User: The target is phosphoglycolate phosphatase from Treponema phagedenis.

Target sequence: MIKACIFDLDGTLIDSLDSIHYFVNTETAKHGISPVPRETFRYFVGDGAKILIQRVLAYHNINDKELEQKIIRDYNAAYDSNYMYLCTVYEGIHELIAELKKKNIRLSVLSNKPHPTTEKIVTAFFGEGTFSPLFGQREGVPIKPNPQAIYEILDILQVKNEECLYIGDTSIDINTGNAAGLPTIGVLWGFRDRENLEKAGAKTIIQKPMDLLRYL

Starting binder: NAEEHFKAVEKMMKELGDEFGFSEEQREEFKKIVEEYKKKGGDTPEDKAEFKKAFDKLLKKIFKEN

Modelled complex:
Amino acid sequence: MIKACIFDLDGTLIDSLDSIHYFVNTETAKHGISPVPRETFRYFVGDGAKILIQRVLAYHNINDKELEQKIIRDYNAAYDSNYMYLCTVYEGIHELIAELKKKNIRLSVLSNKPHPTTEKIVTAFFGEGTFSPLFGQREGVPIKPNPQAIYEILDILQVKNEECLYIGDTSIDINTGNAAGLPTIGVLWGFRDRENLEKAGAKTIIQKPMDLLRYL
Amino acid sequence: NAEEHFKAVEKMMKELGDEFGFSEEQREEFKKIVEEYKKKGGDTPEDKAEFKKAFDKLLKKIFKEN
Repeated sequence: MIKACIFDLDGTLIDSLDSIHYFVNTETAKHGISPVPRETFRYFVGDGAKILIQRVLAYHNINDKELEQKIIRDYNAAYDSNYMYLCTVYEGIHELIAELKKKNIRLSVLSNKPHPTTEKIVTAFFGEGTFSPLFGQREGVPIKPNPQAIYEILDILQVKNEECLYIGDTSIDINTGNAAGLPTIGVLWGFRDRENLEKAGAKTIIQKPMDLLRYL
Repeated sequence: NAEEHFKAVEKMMKELGDEFGFSEEQREEFKKIVEEYKKKGGDTPEDKAEFKKAFDKLLKKIFKEN
């Protein structure tokens, strides 16, 4: 019996590709760096700001650690200061959350996005207290696919691994849920396709948010 | 130097391949794109544009065929 759901944020709860693309391009433009095309850019997101910026700079054949660190900091700060810009909730997510609450299923978020920005976004779109615990990237805690933050969430919720679904849209999410021994659901409305999720080891893949109710 | 710049490109290619499970054939296609870029020196806007076009096209091919 499922008692809890842990959701990824970007590409799972919120449609944030255009937002991420905007903030990266705004900060890189200050250094004379042109945008990565949106269709390529979508494959760079999902692994946190450090890897994202490394990929953007590599795409432009730039290997400059000092510049990388500056852009990461400025990007994170800019995003935090305007955290809802060009972000939307995926169709069907609000309905799904309402149904899960009616079933007394505990809701949590785990994201590689910085924790302060994650809190702001989730609170603004879903209301304070809807997701608890709610974790972004925190100093001293390894990011996904390391399962450490999942074990922390399970302990806070007092639920067993098999009682908790992990839901995400990328291979990182599949790897995280599998590493933690959670039943793991891949979603097709986010940043990756079915084949990518299957190659990562996804055993269950859904097309619409409301389909999740079948796996409770 | 030129070799140091290409290390970031090569690292990105390896990481994408590992993350998305690229086949040995797909990884070899990316290596060929990087080798051609290195051979041309990668110095001019034209060389960079040619690399980006080839990279974007191969990514698109991989994710639509697989």

Reply: All structures and binding outcomes here come from computation rather than experiment.

User: The first trial mutates the binder's Phe6 to Tyr and Glu19 to Gly. Where is it predicted to land relative to the starting design?

Reply: Far below it, with no reliable placement on the target. Both positions are in helix 1. Phe6 rests against the target's Asn61, while Glu19 forms salt bridges with the target's Arg55 and Arg192. Glycine removes that charge and tends to destabilize helices, a plausible cause, though the tyrosine may contribute.

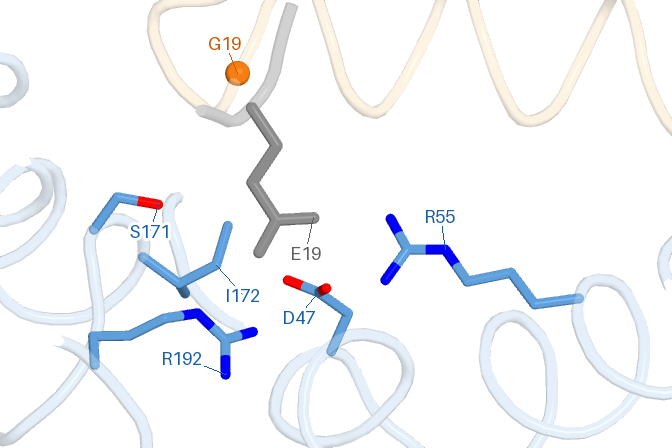
Glu19 to Gly, overlaid on the earlier pose near the target's Asp47, Arg55 and Arg192, with the old side chain gray, the new residue orange and target residues blue. Each close-up shows one of several predicted models, with close polar atoms joined by dashes; the text counts only contacts that most of the models share.

User: With Glu4 to Arg and Ala8 to Tyr, is the binder expected to retain less affinity than the starting design?

Reply: Yes, far less, and no dependable pose emerges. In helix 1, Glu4 makes a backbone hydrogen bond with the target's Asn63, and Ala8 fits against the target's Ala58 and Asn63. Tyrosine may be too bulky there, but the charge reversal cannot be ruled out.

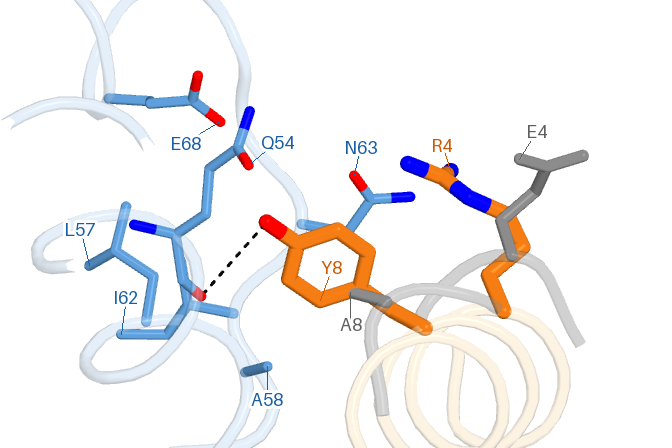
Glu4 to Arg and Ala8 to Tyr, near the target's Gln54, Ala58 and Asn63.

User: What's the predicted effect of Asp56 to Glu and Leu59 to Lys on binding?

Reply: Strongly negative. In helix 3, Asp56 hydrogen-bonds to the target's Thr40 and Tyr59, and Leu59 leans on that threonine. The longer glutamate only grazes the tyrosine, while the lysine lies against it and bonds to its backbone. The binder shifts, and its Glu19 loses the salt bridge to the target's Arg55. The new contacts apparently cannot make up for the old.

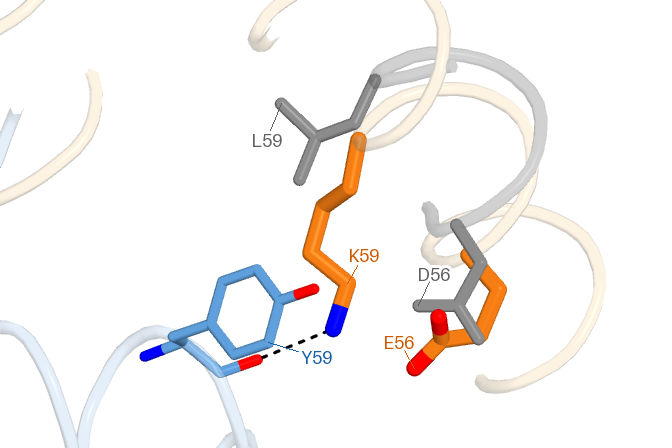
Asp56 to Glu and Leu59 to Lys beside the target's Tyr59, with the old binder overlaid on the new pose.

User: Where does Met12 to His with Phe20 to Leu land in the predictions?

Reply: Far below the starting design. Met12, in helix 1, touches the target's Phe44, Arg55 and Ala58, but histidine keeps only Ala58. Further along, leucine preserves Phe20's contacts with the target's Tyr43 and Arg192 but loses Asn196. A flexible, nonpolar methionine probably fills its patch better than a polar ring, though either mutation could matter.

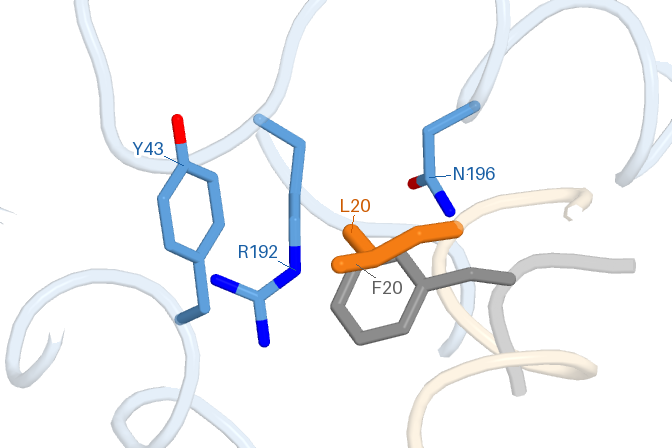
Phe20 to Leu, beside the target's Tyr43, Arg192 and Asn196.

User: Does Asp56 to Ala with Phe63 to Met leave less predicted affinity?

Reply: Yes, much less, and the binder's position becomes uncertain. Alanine cannot make Asp56's hydrogen bonds to the target's Thr40 and Tyr59, and methionine replaces the helix 3 ring that meets the target's Tyr43. Either loss could loosen this helix.

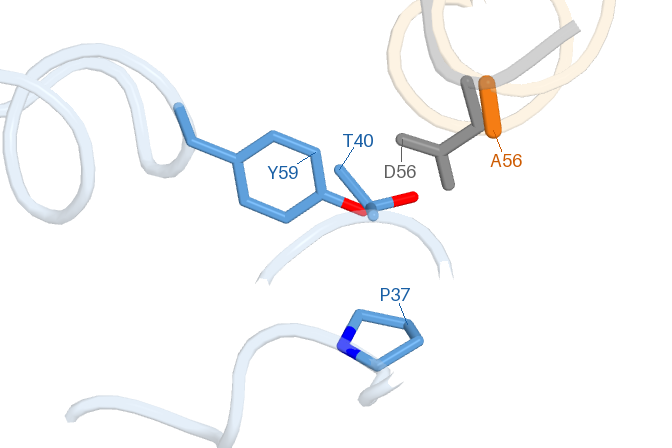
Asp56 to Ala, near the target's Pro37, Thr40 and Tyr59.

User: What effect are Lys48 to Arg and Phe55 to Gln expected to have?

Reply: A strongly negative one, with no trustworthy pose. In helix 3, Lys48 only brushes the target's His60, whereas Phe55 nestles against the target's Thr40, Phe44 and Tyr59. A polar amide in that largely aromatic patch is the likelier problem.

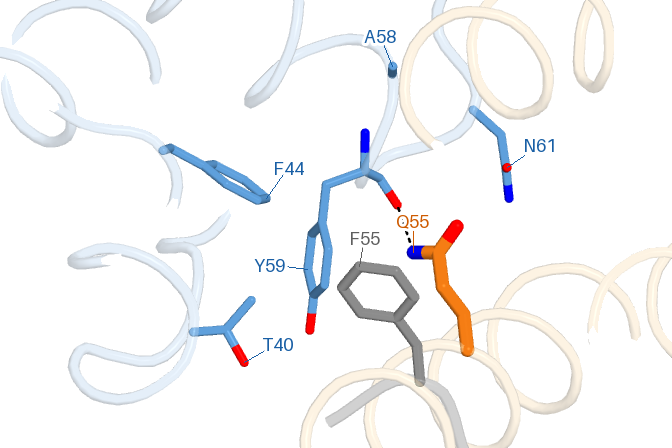
Phe55 to Gln, near the target's Thr40, Phe44 and Tyr59.

User: Where is Val9 to Ser with Phe55 to Leu predicted to land?

Reply: Far below the starting design. In helix 1, serine trades Val9's packing against the target's Asn61 for hydrogen bonds to that residue and the target's Ala58 backbone. Leucine keeps the target's Tyr59 but loses Thr40 and Phe44. The added bonds seem a poor exchange for the lost packing.

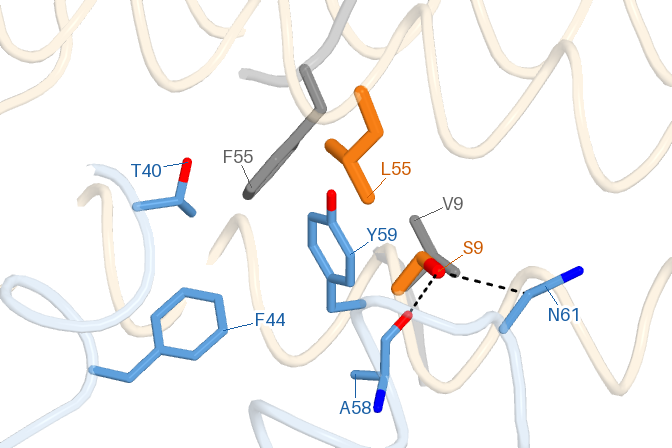
Val9 to Ser and Phe55 to Leu, with the target's Thr40, Phe44, Ala58, Tyr59 and Asn61.

User: Do His5 to Phe and Ala8 to Phe leave less computed affinity?

Reply: Yes, far less, and the model cannot place the binder with confidence. His5, in helix 1, hydrogen-bonds to the backbone of the target's Asn61, which a phenylalanine side chain cannot do. Position 8 again receives a large ring, so crowding is also plausible.

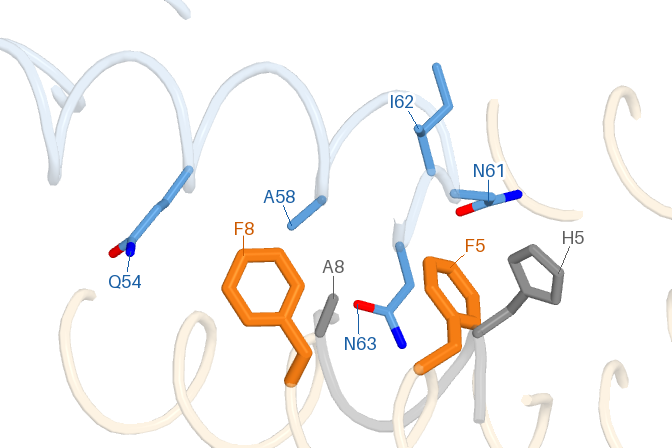
His5 to Phe and Ala8 to Phe, near the target's Ala58, Asn61 and Asn63.

User: What's the predicted effect of Tyr37 to His and Lys52 to Arg?

Reply: Positive, so both mutations carry forward into the best design so far. In helix 2, Tyr37 simply rests against the target's Asn61, whereas histidine hydrogen-bonds to it. In helix 3, arginine keeps Lys52's packing against the target's Tyr59 and His60, though not its hydrogen bond to His60. The binder's Lys48 also gains contact with Asn61, and its Gly21 gains a backbone hydrogen bond with the target's Lys199. Histidine's new bond and arginine's flat end, which suits aromatic neighbors, could both help.

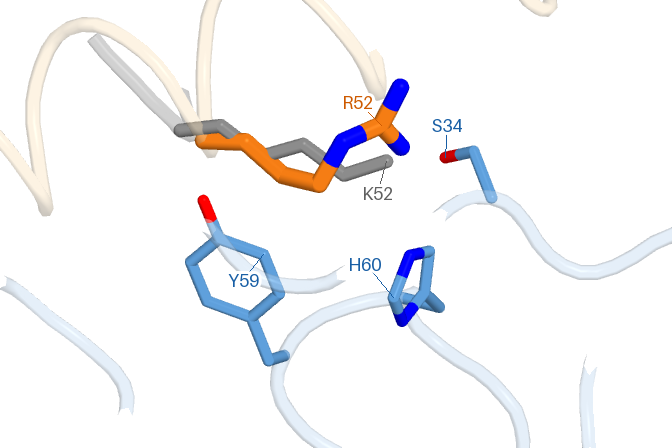
Lys52 to Arg, beside the target's Ser34, Tyr59 and His60.

User: Where is Arg52 to Leu with Leu59 to Gln expected to land relative to the best design so far?

Reply: Far below it, without a credible pose. Leucine lacks the length and charge of the arginine lying against the target's Tyr59 and His60, and glutamine makes the contact with the target's Thr40 polar. Their effects cannot be separated.

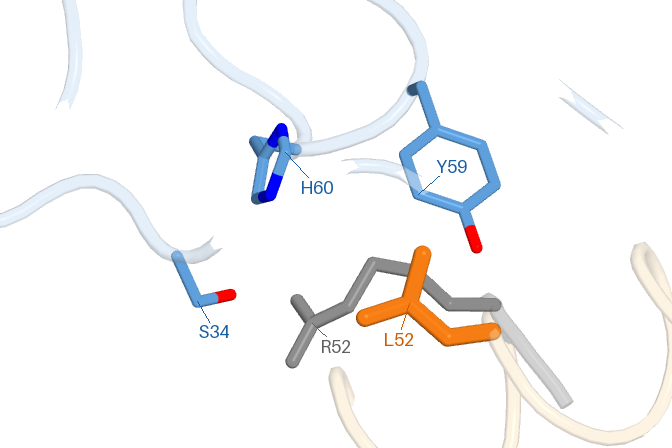
Arg52 to Leu, overlaid on the earlier pose near the target's Ser34, Tyr59 and His60.

User: Does Met12 to Val with Arg52 to Leu retain less predicted affinity?

Reply: Yes, far less, and the placement is again unreliable. Valine is nonpolar but probably too short to span the target's Phe44, Arg55 and Ala58 as methionine does. However, leucine at binder position 52 is shared with the previous trial and could account for both drops.

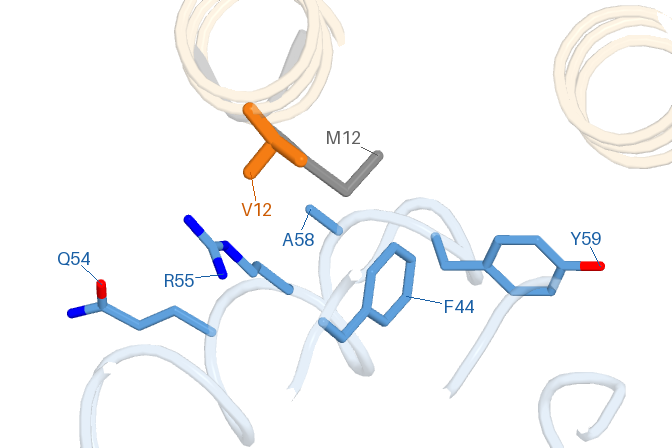
Met12 to Val, near the target's Phe44, Arg55 and Ala58.

User: What's the computed effect of His5 to Arg and Val9 to Ile?

Reply: Positive, and both join the best design so far. In the preceding design, His5 only rests against the target's Asn61. Arginine hydrogen-bonds to its backbone and side chain and also reaches the target's Ile62. Val9 makes only glancing contact with the target's Ala58 and Asn61, while isoleucine fits against both. Extra reach at either position may explain the gain, which comes despite the binder's Glu4 losing its backbone bond with the target's Asn63.

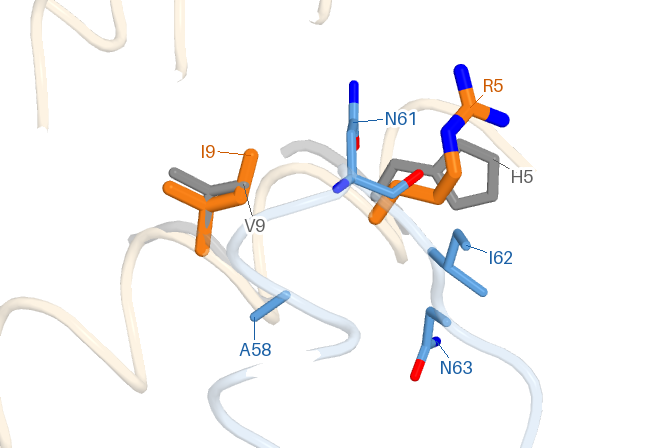
His5 to Arg and Val9 to Ile, with the target's Ala58, Asn61, Ile62 and Asn63.

User: Where do the predictions put Asn1 to Ser with Asp43 to Gln?

Reply: About on par with the best design so far, so neither is kept. Both are binder loop positions with no lasting target contact before or after. Some contacts with the target's Asn61 disappear elsewhere, and it is unclear why that costs so little.

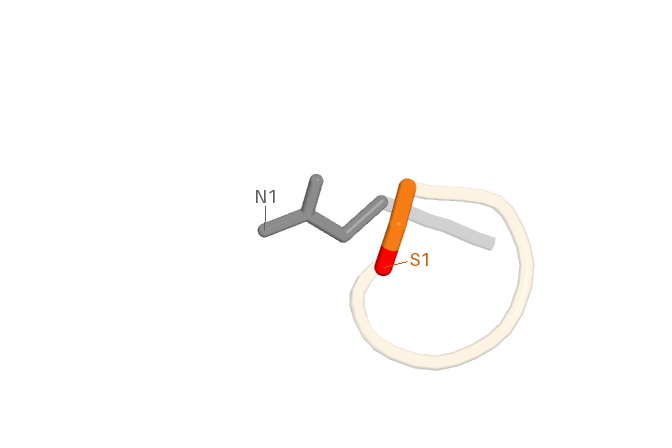
Asn1 to Ser, with no target residue near enough to show.

User: Do Glu4 to Gly and Phe20 to Val leave less predicted affinity?

Reply: No, about the same, and the best design so far stays unchanged. Position 4 only skims the target's Asn63 either way. Valine keeps the target's Tyr43, loses Arg192 and swaps packing against Asn196 for a backbone hydrogen bond. A new salt bridge from the binder's Glu15 to the target's Arg55 may compensate. This tolerance hints that Met12 to His was the costlier partner of Phe20 to Leu.

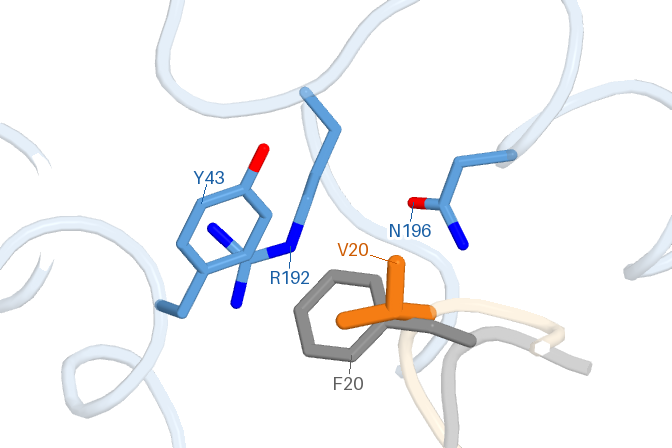
Phe20 to Val, beside the target's Tyr43, Arg192 and Asn196.

User: What's the expected effect of Lys48 to Arg and Phe55 to Tyr?

Reply: Strongly negative, with no convincing pose. Lys48 now touches the target's Asn61, and arginine might disturb that. Tyrosine keeps the ring at position 55, but its hydroxyl may not fit among the target's Thr40, Phe44 and Tyr59. Neither mutation is tested alone.

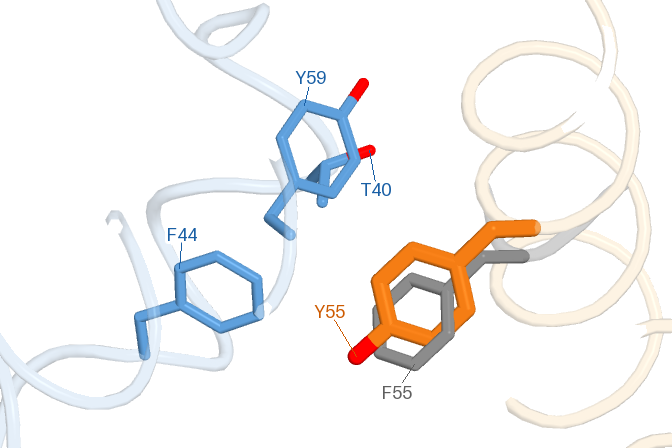
Phe55 to Tyr, near the target's Thr40, Phe44 and Tyr59.

User: Which design is best overall, and what does this target want from a binder?

Reply: The best combines His5 to Arg, Val9 to Ile, Tyr37 to His and Lys52 to Arg. It has a confidently modelled interface and is predicted to bind far better than the start.

Final sequence: NAEERFKAIEKMMKELGDEFGFSEEQREEFKKIVEEHKKKGGDTPEDKAEFRKAFDKLLKKIFKEN

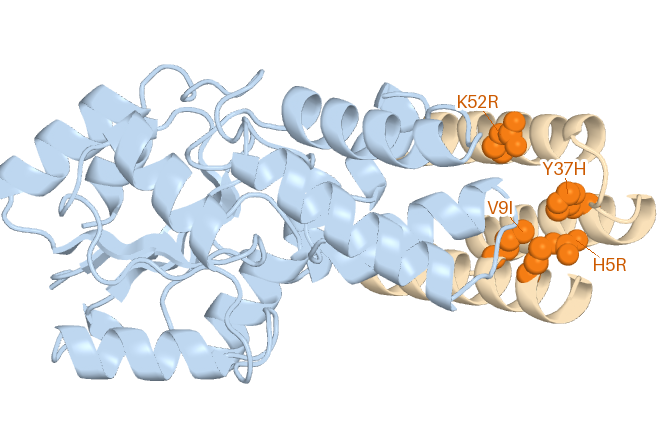
The final complex, with the target pale blue, the binder pale orange and side chains that differ from the start as orange spheres.

The predictions favor surrounding the target's Asn61 with hydrogen-bonding side chains, the binder's Arg5 and His37, backed by nonpolar Ile9. They favor the binder's long, flexible Met12 and aromatic Phe55 against the target's Phe44, and its Arg52 along the target's Tyr59 and His60. Around these, they favor keeping the binder's acidic Glu19 by the target's Arg55 and Arg192, its short Asp56 bonded to the target's Thr40 and Tyr59, and its nonpolar Leu59 and Phe63 against the target's Thr40 and Tyr43, respectively.

Binder positions 1, 4, 20 and 43 tolerate at least some change. The predictions argue against large rings at position 8, leucine at 52, and replacing Met12, Phe55 or Asp56. Because every mutation comes paired with another, these preferences for individual positions remain inferences.